Nanobody side chains against an Aeribacillus LHH domain

This site asks a binder to handle several kinds of chemistry at once. Exposed leucines and valines lie near charged and amide side chains, and beside them runs a loop rich in glycines and acidic residues. A partner has to cover the greasy parts without stranding polar groups away from water. The target is an LHH domain-containing protein from Aeribacillus, possibly one domain of a longer chain, and the binder is a 114-residue nanobody.

Target sequence: MIGKTGDEVDGKGTGKFSKYDVGLYKEIKGVPRLDAHHVGQKAIMKKFIRNYDPNNAPAILIPKAGHTRKGPRGIVLRSSKGIESVRQLLARDIMELRRVYPDIPNSQLRKLIELNKQLYPEMRRR

Starting nanobody: QVQLVESGGGLVQAGGSLRLSCAASGSISRFNRLGWYRQAPGKQRELVAAILVFDSLKYADSVKGRFTLSRDNAKNTVYLQMNSLKPEDTAVYYCNVYSGVDYWGQGTQVTVSS

Co-folded model of the target and the binder:
Amino acid sequence: MIGKTGDEVDGKGTGKFSKYDVGLYKEIKGVPRLDAHHVGQKAIMKKFIRNYDPNNAPAILIPKAGHTRKGPRGIVLRSSKGIESVRQLLARDIMELRRVYPDIPNSQLRKLIELNKQLYPEMRRR
Amino acid sequence: QVQLVESGGGLVQAGGSLRLSCAASGSISRFNRLGWYRQAPGKQRELVAAILVFDSLKYADSVKGRFTLSRDNAKNTVYLQMNSLKPEDTAVYYCNVYSGVDYWGQGTQVTVSS
């Protein structure tokens, strides 16, 4: 067992991030050819989350082409119409990611959901 | 409502070592970012080393190979082992915990003389 007292965490992570990695925006941004995309979208998250901080918000690294493209081949849903909760926003934004980037592993989408639930009490059903 | 208390700073000659400690008042096993920042006079606060979400590690390029981050969850303590210290490492070092809100310690001064 790796000991819990005085354990080293050095060498386990390289600090390198790649396509479809999930993390906090500020920590994963800046990888060449990739954009850190907020999930849920920050403009709408601000409506539901008190003291929303987009730098410390969940994001995923996606190829720039799909992120900046207009029309059906890009991320196009920007309106809050029909979105009455942060859970609805997250579901909408996950569906949009699957549509534009069909090769995103399901495990990465689950990490986005888990991270949003950890950070925002508004995601809790109870 | 996490309280953080840093210790271990001081004056050391270039090439020397220091070990910083940060004792947390609550469990550190469920934080989204846990680590150390520093701020030198006239500069912005910068990340030194952190455990990020999903257990990824990040070190500033300037400290890789010299500094080692570790933690002891039973003691709610995070450590920064600083070896091969240089004058440019001189700064106030801050423990940081993020769990939806940032918590900061008071800072501990590290001064590396030539």
């Amino acid at each position: 067992m790796i000991g819990k007292t005085g354990d080293e965490v050095d060498g386990k992570g390289t600090g390198k991030f790649s396509k479809y990695d999930v993390g906090l925006y500020k920590e994963i941004k800046g990888v060449p050819r990739l954009d850190a995309h907020h999930v849920g979208q920050k403009a709408i998250m601000k409506k539901f989350i008190r003291n929303y901080d987009p730098n410390n918000a969940p994001a995923i690294l996606i190829p720039k082409a799909g992120h900046t493209r207009k029309g059906p081949r890009g991320i196009v849903l920007r309106s809050s119409k029909g979105i009455e909760s942060v859970r609805q926003l997250l579901a909408r934004d996950i569906m949009e990611l699957r549509r534009v980037y069909p090769d995103i592993p399901n495990s990465q989408l689950r990490k986005l959901i888990e991270l949003n639930k950890q950070l925002y009490p508004e995601m809790r059903r109870r | 409502q996490v309280q953080l208390v840093e210790s271990g700073g001081g004056l050391v000659q270039a090439g020397g070592s220091l070990r910083l400690s940060c004792a947390a008042s609550g469990s550190i096993s469920r934080f989204n970012r846990l680590g150390w920042y520093r701020q030198a006079p006239g500069k912005q606060r910068e990340l030194v080393a952190a455990i990020l979400v999903f257990d990824s590690l990040k070190y500033a390029d300037s400290v890789k190979g010299r500094f080692t981050l570790s933690r002891d969850n039973a003691k709610n303590t995070v450590y920064l082992q600083m070896n091969s210290l240089k004058p440019e490492d001189t700064a106030v070092y801050y423990c940081n915990v993020y769990s939806g809100v940032d918590y900061w310690g008071q800072g501990t001064q590290v001064t590396v003389s030539s």

All structures and binding effects described here are inferred by computation, and none has been measured. Numbering is sequential along each chain, with no antibody scheme applied. Each candidate is made from the baseline, the best design so far, and compared with it. Swaps are always in the binder.

The opening candidate carries D55N in CDR2, where Asp55 only grazes target Lys12. Introducing D55N is predicted to leave affinity about the same, and the baseline stands. The pose shifts, Asn55 brushes target Asp10 and Lys12, and binder Arg71 settles against target Val9. With so little contact, the charge at this position probably matters little.

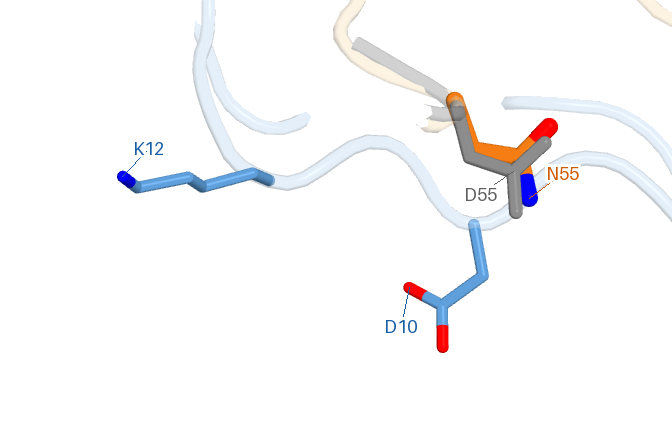
D55N beside target Asp10 and Lys12, with the old side chain gray, the new one orange and target residues blue. Each close-up shows one of several predicted models, with close polar atoms joined by dashes; the text follows the consensus of the predictions, so the two can differ.

I51L alters a CDR2 isoleucine that rests on target Val9. Introduced into the baseline, it produces no net change in predicted binding and is not kept. The pose moves and Leu51 finds no lasting contact, which suggests that the packing on Val9 contributes little.

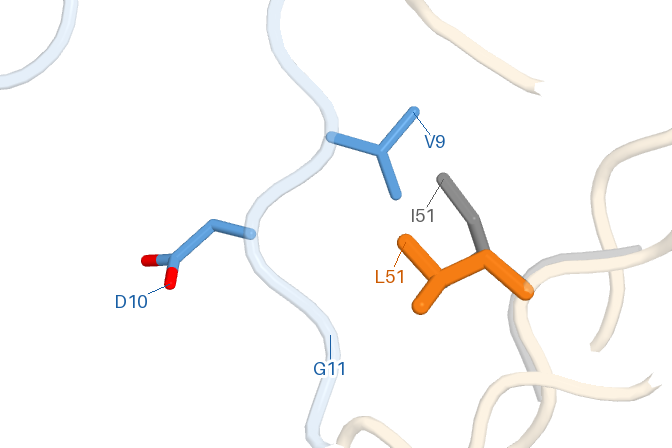
I51L with target Val9, Asp10 and Gly11.

N32D is in CDR1, where Asn32 hydrogen-bonds to target Gln118 and lies against Leu119, both helical residues. Set against the baseline, the variant is a far weaker binder in the model and is dropped. No reliable pose emerges. Aspartate has nearly the shape of asparagine, so the likely problem is the cost of stripping water from a charge beside a leucine.

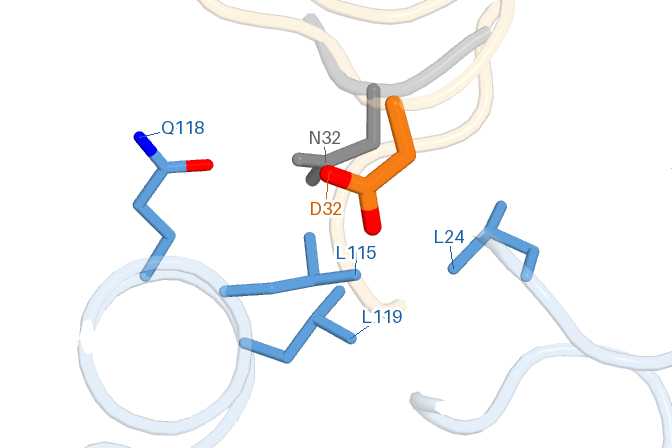
N32D laid onto the earlier design's pose, with target Leu24, Leu115, Gln118 and Leu119.

L52V shortens a CDR2 side chain that leans on target Glu27. The variant's modelled grip is no tighter or looser than before, so Leu52 stays. Val52 still reaches Glu27. In a shifted pose, binder Val53 gains packing on target Leu24, while binder Tyr98 loses a hydrogen bond. Either aliphatic residue seems adequate here.

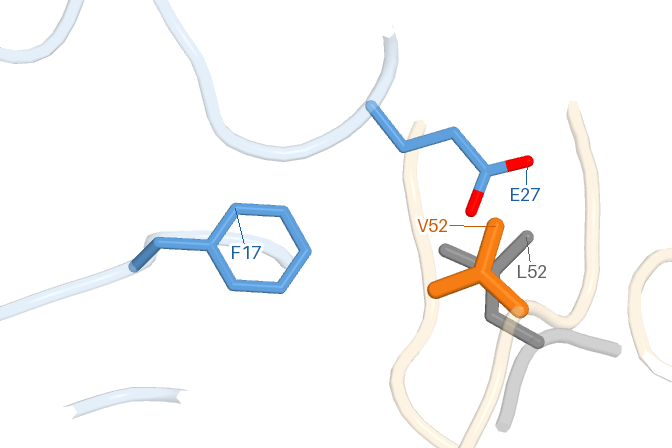
L52V with target Phe17 and Glu27.

Y98D is in CDR3. Tyr98 packs against target Leu24, Asn56 and Leu119 and hydrogen-bonds to the Asn56 backbone. Introducing Y98D sharply lowers predicted affinity, and the swap is discarded. The complex cannot be placed with confidence. A short carboxylate probably fails twice over, leaving the leucines uncovered and bringing charge to a nonpolar surface.

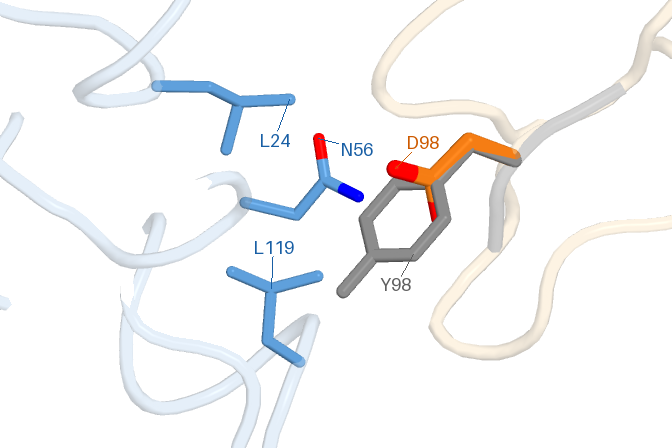
Y98D laid onto the earlier design's pose, with target Leu24, Asn56 and Leu119.

N32L returns to the asparagine that touches target Gln118 and Leu119. In the baseline, this swap produces a gain in predicted binding, and the candidate becomes the new baseline. Leu32 gives up the hydrogen bond and packs on both residues. The pose adjusts: binder Tyr59 meets target Gly13, Tyr98 loses its bond to the target backbone, and binder Asp102 no longer sits near the like charge of target Asp53. Together with the aspartate result, this suggests that position 32 is better served by nonpolar contact than by a polar group.

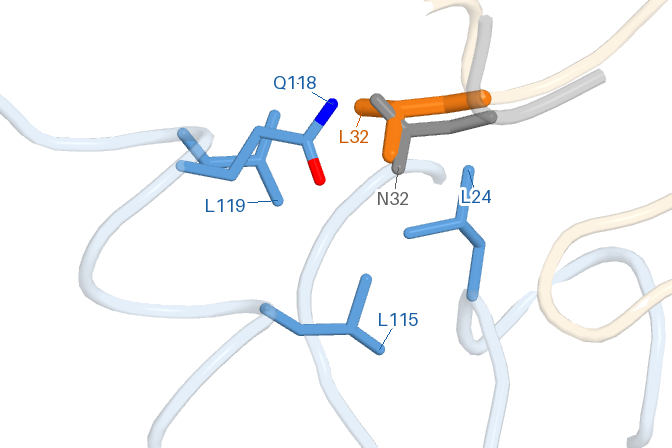
N32L with target Leu24, Leu115, Gln118 and Leu119.

R33S replaces the neighboring CDR1 arginine, which forms a salt bridge with target Glu27 and a hydrogen bond with Asn56. Compared with the baseline, the variant is a weaker predicted binder, so Arg33 is retained. Ser33 hydrogen-bonds to Glu27 but offers no countercharge and misses Asn56. As the pose shifts, binder Lys58 pairs with target Asp21 and binder Phe54 leaves Val22. The new contacts apparently cannot make up for arginine's charge and reach.

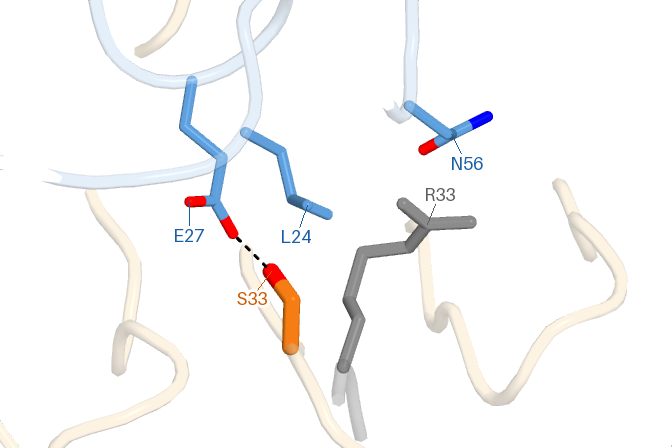
R33S with target Leu24, Glu27 and Asn56.

L57F enlarges a CDR2 leucine that now lies on Val9 and Gly13 of the target's loop. The computed grip is about as tight as before, and the baseline keeps Leu57. Phe57 packs on target Val9 and Gly11, so in this pose the ring seems merely to exchange one glycine contact for another.

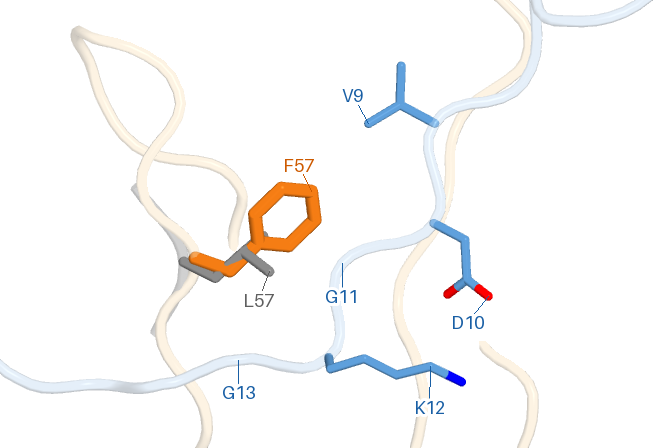
L57F with target Val9, Asp10, Gly11, Lys12 and Gly13.

L32V/F54L trims two side chains. Leu32 touches target Gln118 and Leu119, while Phe54 in CDR2 spans strand residue Val22 and helical Lys111 and Leu115. Introducing the pair lowers predicted affinity, and neither swap is kept. In the altered pose, Val32 holds the old contacts and adds Leu115, but Leu54 leaves the helix for target Phe17, Asp21 and Val22. Losing the bridge from strand to helix is a plausible cause, though the two swaps are not tested apart.

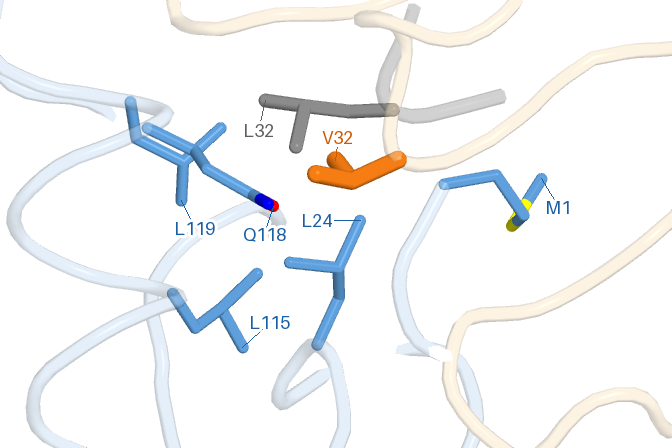
L32V with target Met1, Leu24, Leu115, Gln118 and Leu119.

L32Y/Y98K changes two residues that share target Leu119, with Leu32 also touching Gln118 and Tyr98 touching Leu24 and Asn56. Put into the baseline, the pair produces a large loss in predicted binding and is set aside. There is no dependable pose to inspect. Lysine may suit the leucines as poorly as aspartate does, tyrosine may crowd position 32, or both may be true.

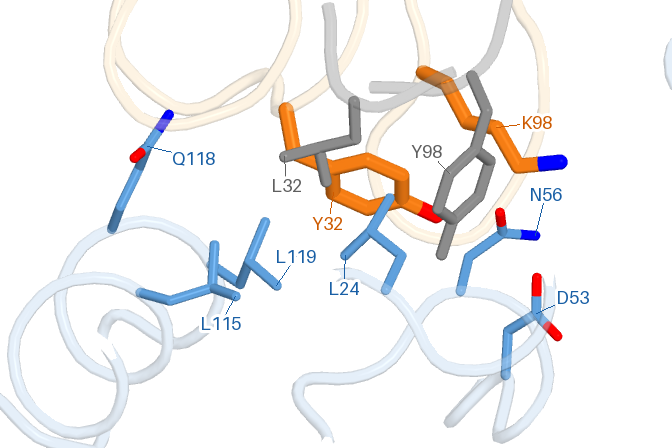
L32Y/Y98K with target Leu24, Asp53, Asn56, Leu115, Gln118 and Leu119.

F54I/Y59R lies wholly in CDR2. Phe54 covers target Val22, Lys111 and Leu115, and Tyr59 rests on Gly13. Against the baseline, this variant is expected to be a much weaker binder, and it goes no further. It also lacks a credible pose. Both candidates that remove the Phe54 ring lose ground, which hints at its value, but Arg59 could be responsible here.

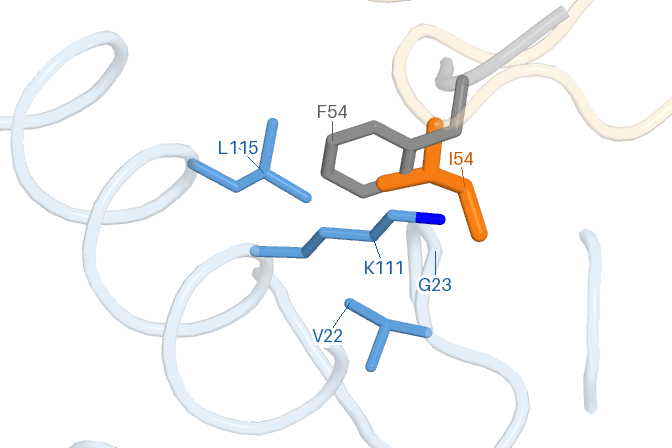
F54I with target Val22, Gly23, Lys111 and Leu115.

S56P alters a CDR2 serine that sits against target Lys12 and Phe17. The variant's predicted grip is far looser than before, and the baseline is unchanged. The model settles on no trustworthy arrangement. Proline restricts the backbone and removes its amide hydrogen, so it may distort a loop that carries much of the interface.

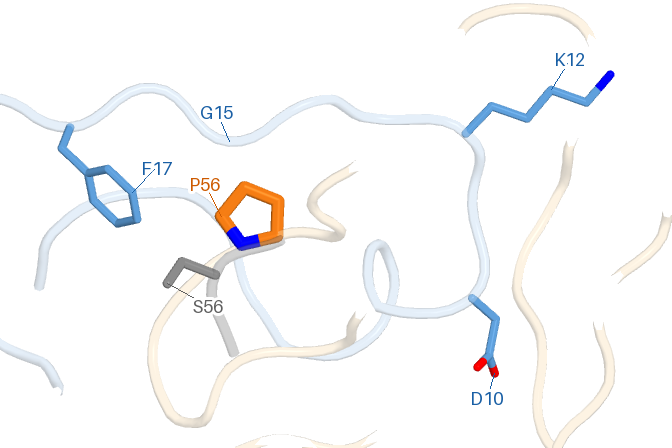
S56P with target Asp10, Lys12, Gly15 and Phe17.

R30F is in CDR1, where Arg30 hydrogen-bonds through its own backbone to target Gln118. Introducing R30F reduces computed affinity, so it is not adopted. Phe30 packs on Gln118 without that bond, and Leu32 loses its contact with the same residue. Although binder Phe31 and Asn73 pick up target Gly3 and Gly6, the ring may be displacing more useful interactions.

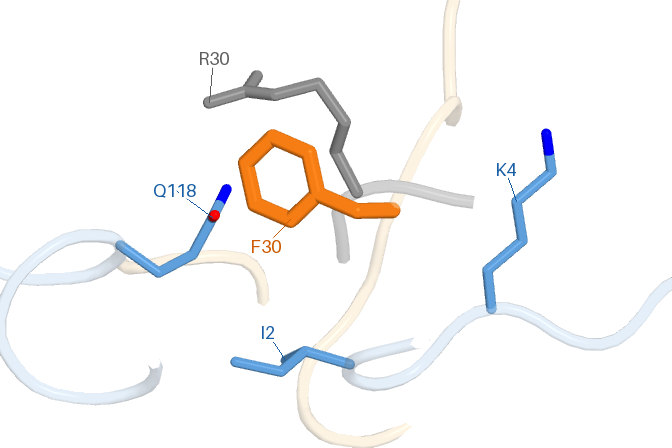
R30F with target Ile2, Lys4 and Gln118.

R30S puts a small polar residue at the same position, where the baseline has its backbone bond to target Gln118. It produces no net change in modelled binding, and Arg30 remains. Ser30 scarcely reaches Gln118, and binder Tyr59 slips off target Gly13. Neither the arginine nor its backbone bond looks essential, so the phenylalanine result more likely reflects the ring's bulk.

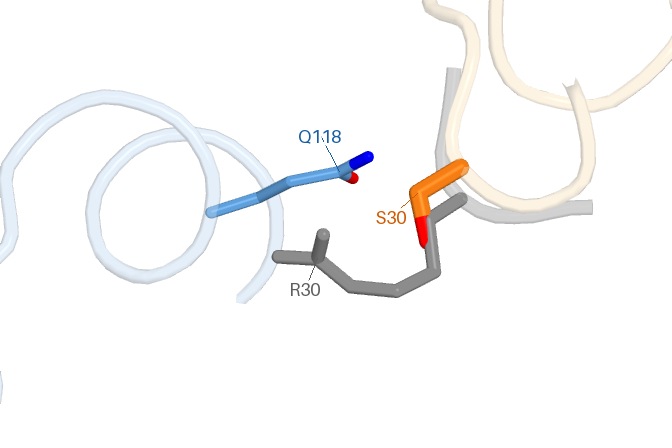
R30S with target Gln118.

S56V/Y98F makes two positions less polar. Binder Ser56 touches target Lys12 and Phe17, and Tyr98 lies on target Leu24, Asn56 and Leu119. Set against the baseline, the variant is a stronger predicted binder, and both swaps join N32L in the new baseline. Val56 packs on Phe17, and Phe98 keeps all the tyrosine's packing partners. In the shifted pose, Val53 gains target Leu24, while Leu57 leaves Val9 and Tyr59 leaves Gly13. Valine may complement the target's ring better, and the Tyr98 hydroxyl, already without its hydrogen bond, may be dispensable. The gain cannot be assigned to either swap alone.

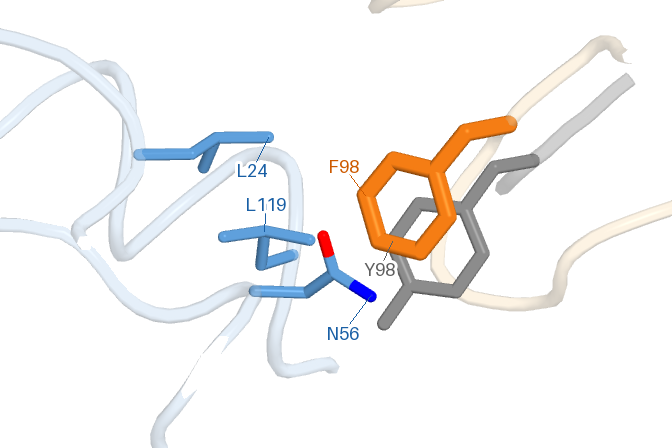
Y98F with target Leu24, Asn56 and Leu119.

L32F/L52N replaces two leucines, with Leu32 now resting on target Leu119 and Leu52 on Glu27. The modelled grip is much looser than before, and both leucines stay. Phe32 reaches target Leu115, Gln118 and Leu119, but Asn52 only skims Phe17, Val22, Gly23 and Glu27. The pose moves, and binder Val53 comes off target Gly23 and Leu24. A bulky ring at 32 or a polar group at 52 could each unseat CDR2 from the strand.

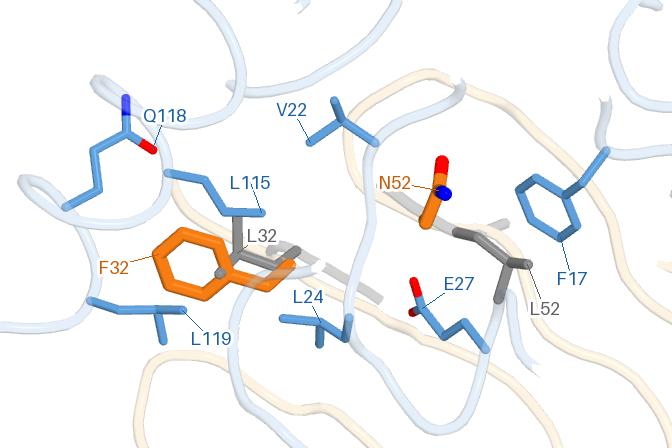
L32F/L52N with target Phe17, Val22, Leu24, Glu27, Leu115, Gln118 and Leu119.

L57F is tried again on the present baseline, where Leu57 packs on target Gly11 and makes backbone hydrogen bonds with Lys12 and Gly15. Introducing it raises predicted affinity, and the swap is carried forward. Phe57 lies on target Asp10 and Gly11, without those backbone bonds. Binder Tyr59 gains a hydrogen bond to the Gly11 backbone, and framework Thr68 meets Asp10. A flat ring can lie close against glycine-rich backbone, and since this swap was neutral earlier, its benefit probably depends on the setting created by S56V/Y98F.

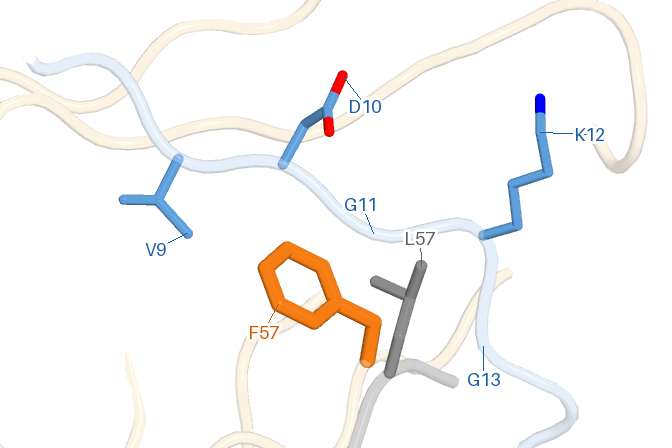
L57F with target Val9, Asp10, Gly11, Lys12 and Gly13.

The best design overall is N32L/S56V/L57F/Y98F. It is predicted to bind far better than the starting nanobody, although its modelled interface is only moderately certain.

Final nanobody: QVQLVESGGGLVQAGGSLRLSCAASGSISRFLRLGWYRQAPGKQRELVAAILVFDVFKYADSVKGRFTLSRDNAKNTVYLQMNSLKPEDTAVYYCNVFSGVDYWGQGTQVTVSS

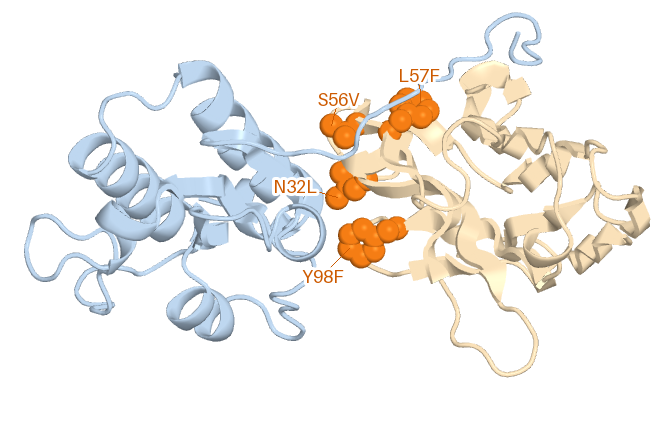
The whole final complex, with the target pale blue, the binder pale orange and side chains that differ from the start as orange spheres.

The predictions favor nonpolar coverage of the target's Val22, Leu24, Leu115 and Leu119. In the binder, that means leucine at 32, an aromatic ring at 98, and Val53 and Phe54 spanning strand and helix, though the case for Phe54 rests on paired swaps and Val53 is never varied. At target Glu27, the models favor arginine at 33 for the salt bridge and an aliphatic residue at 52. Valine at 56 suits target Phe17, and with Val56 and Phe98 present, phenylalanine at 57 suits Asp10 and Gly11. Tyr59 and the framework complete the contact with that loop, including a salt bridge from binder Arg19 to target Glu8.

Positions 51 and 55 tolerate conservative swaps, and 30 accepts serine. The predictions argue against aspartate at 32 or 98, serine at 33, proline at 56 and phenylalanine at 30. Aromatics at 32, asparagine at 52, smaller aliphatics at 54, arginine at 59 and lysine at 98 also warrant caution, although each loses ground only alongside another swap.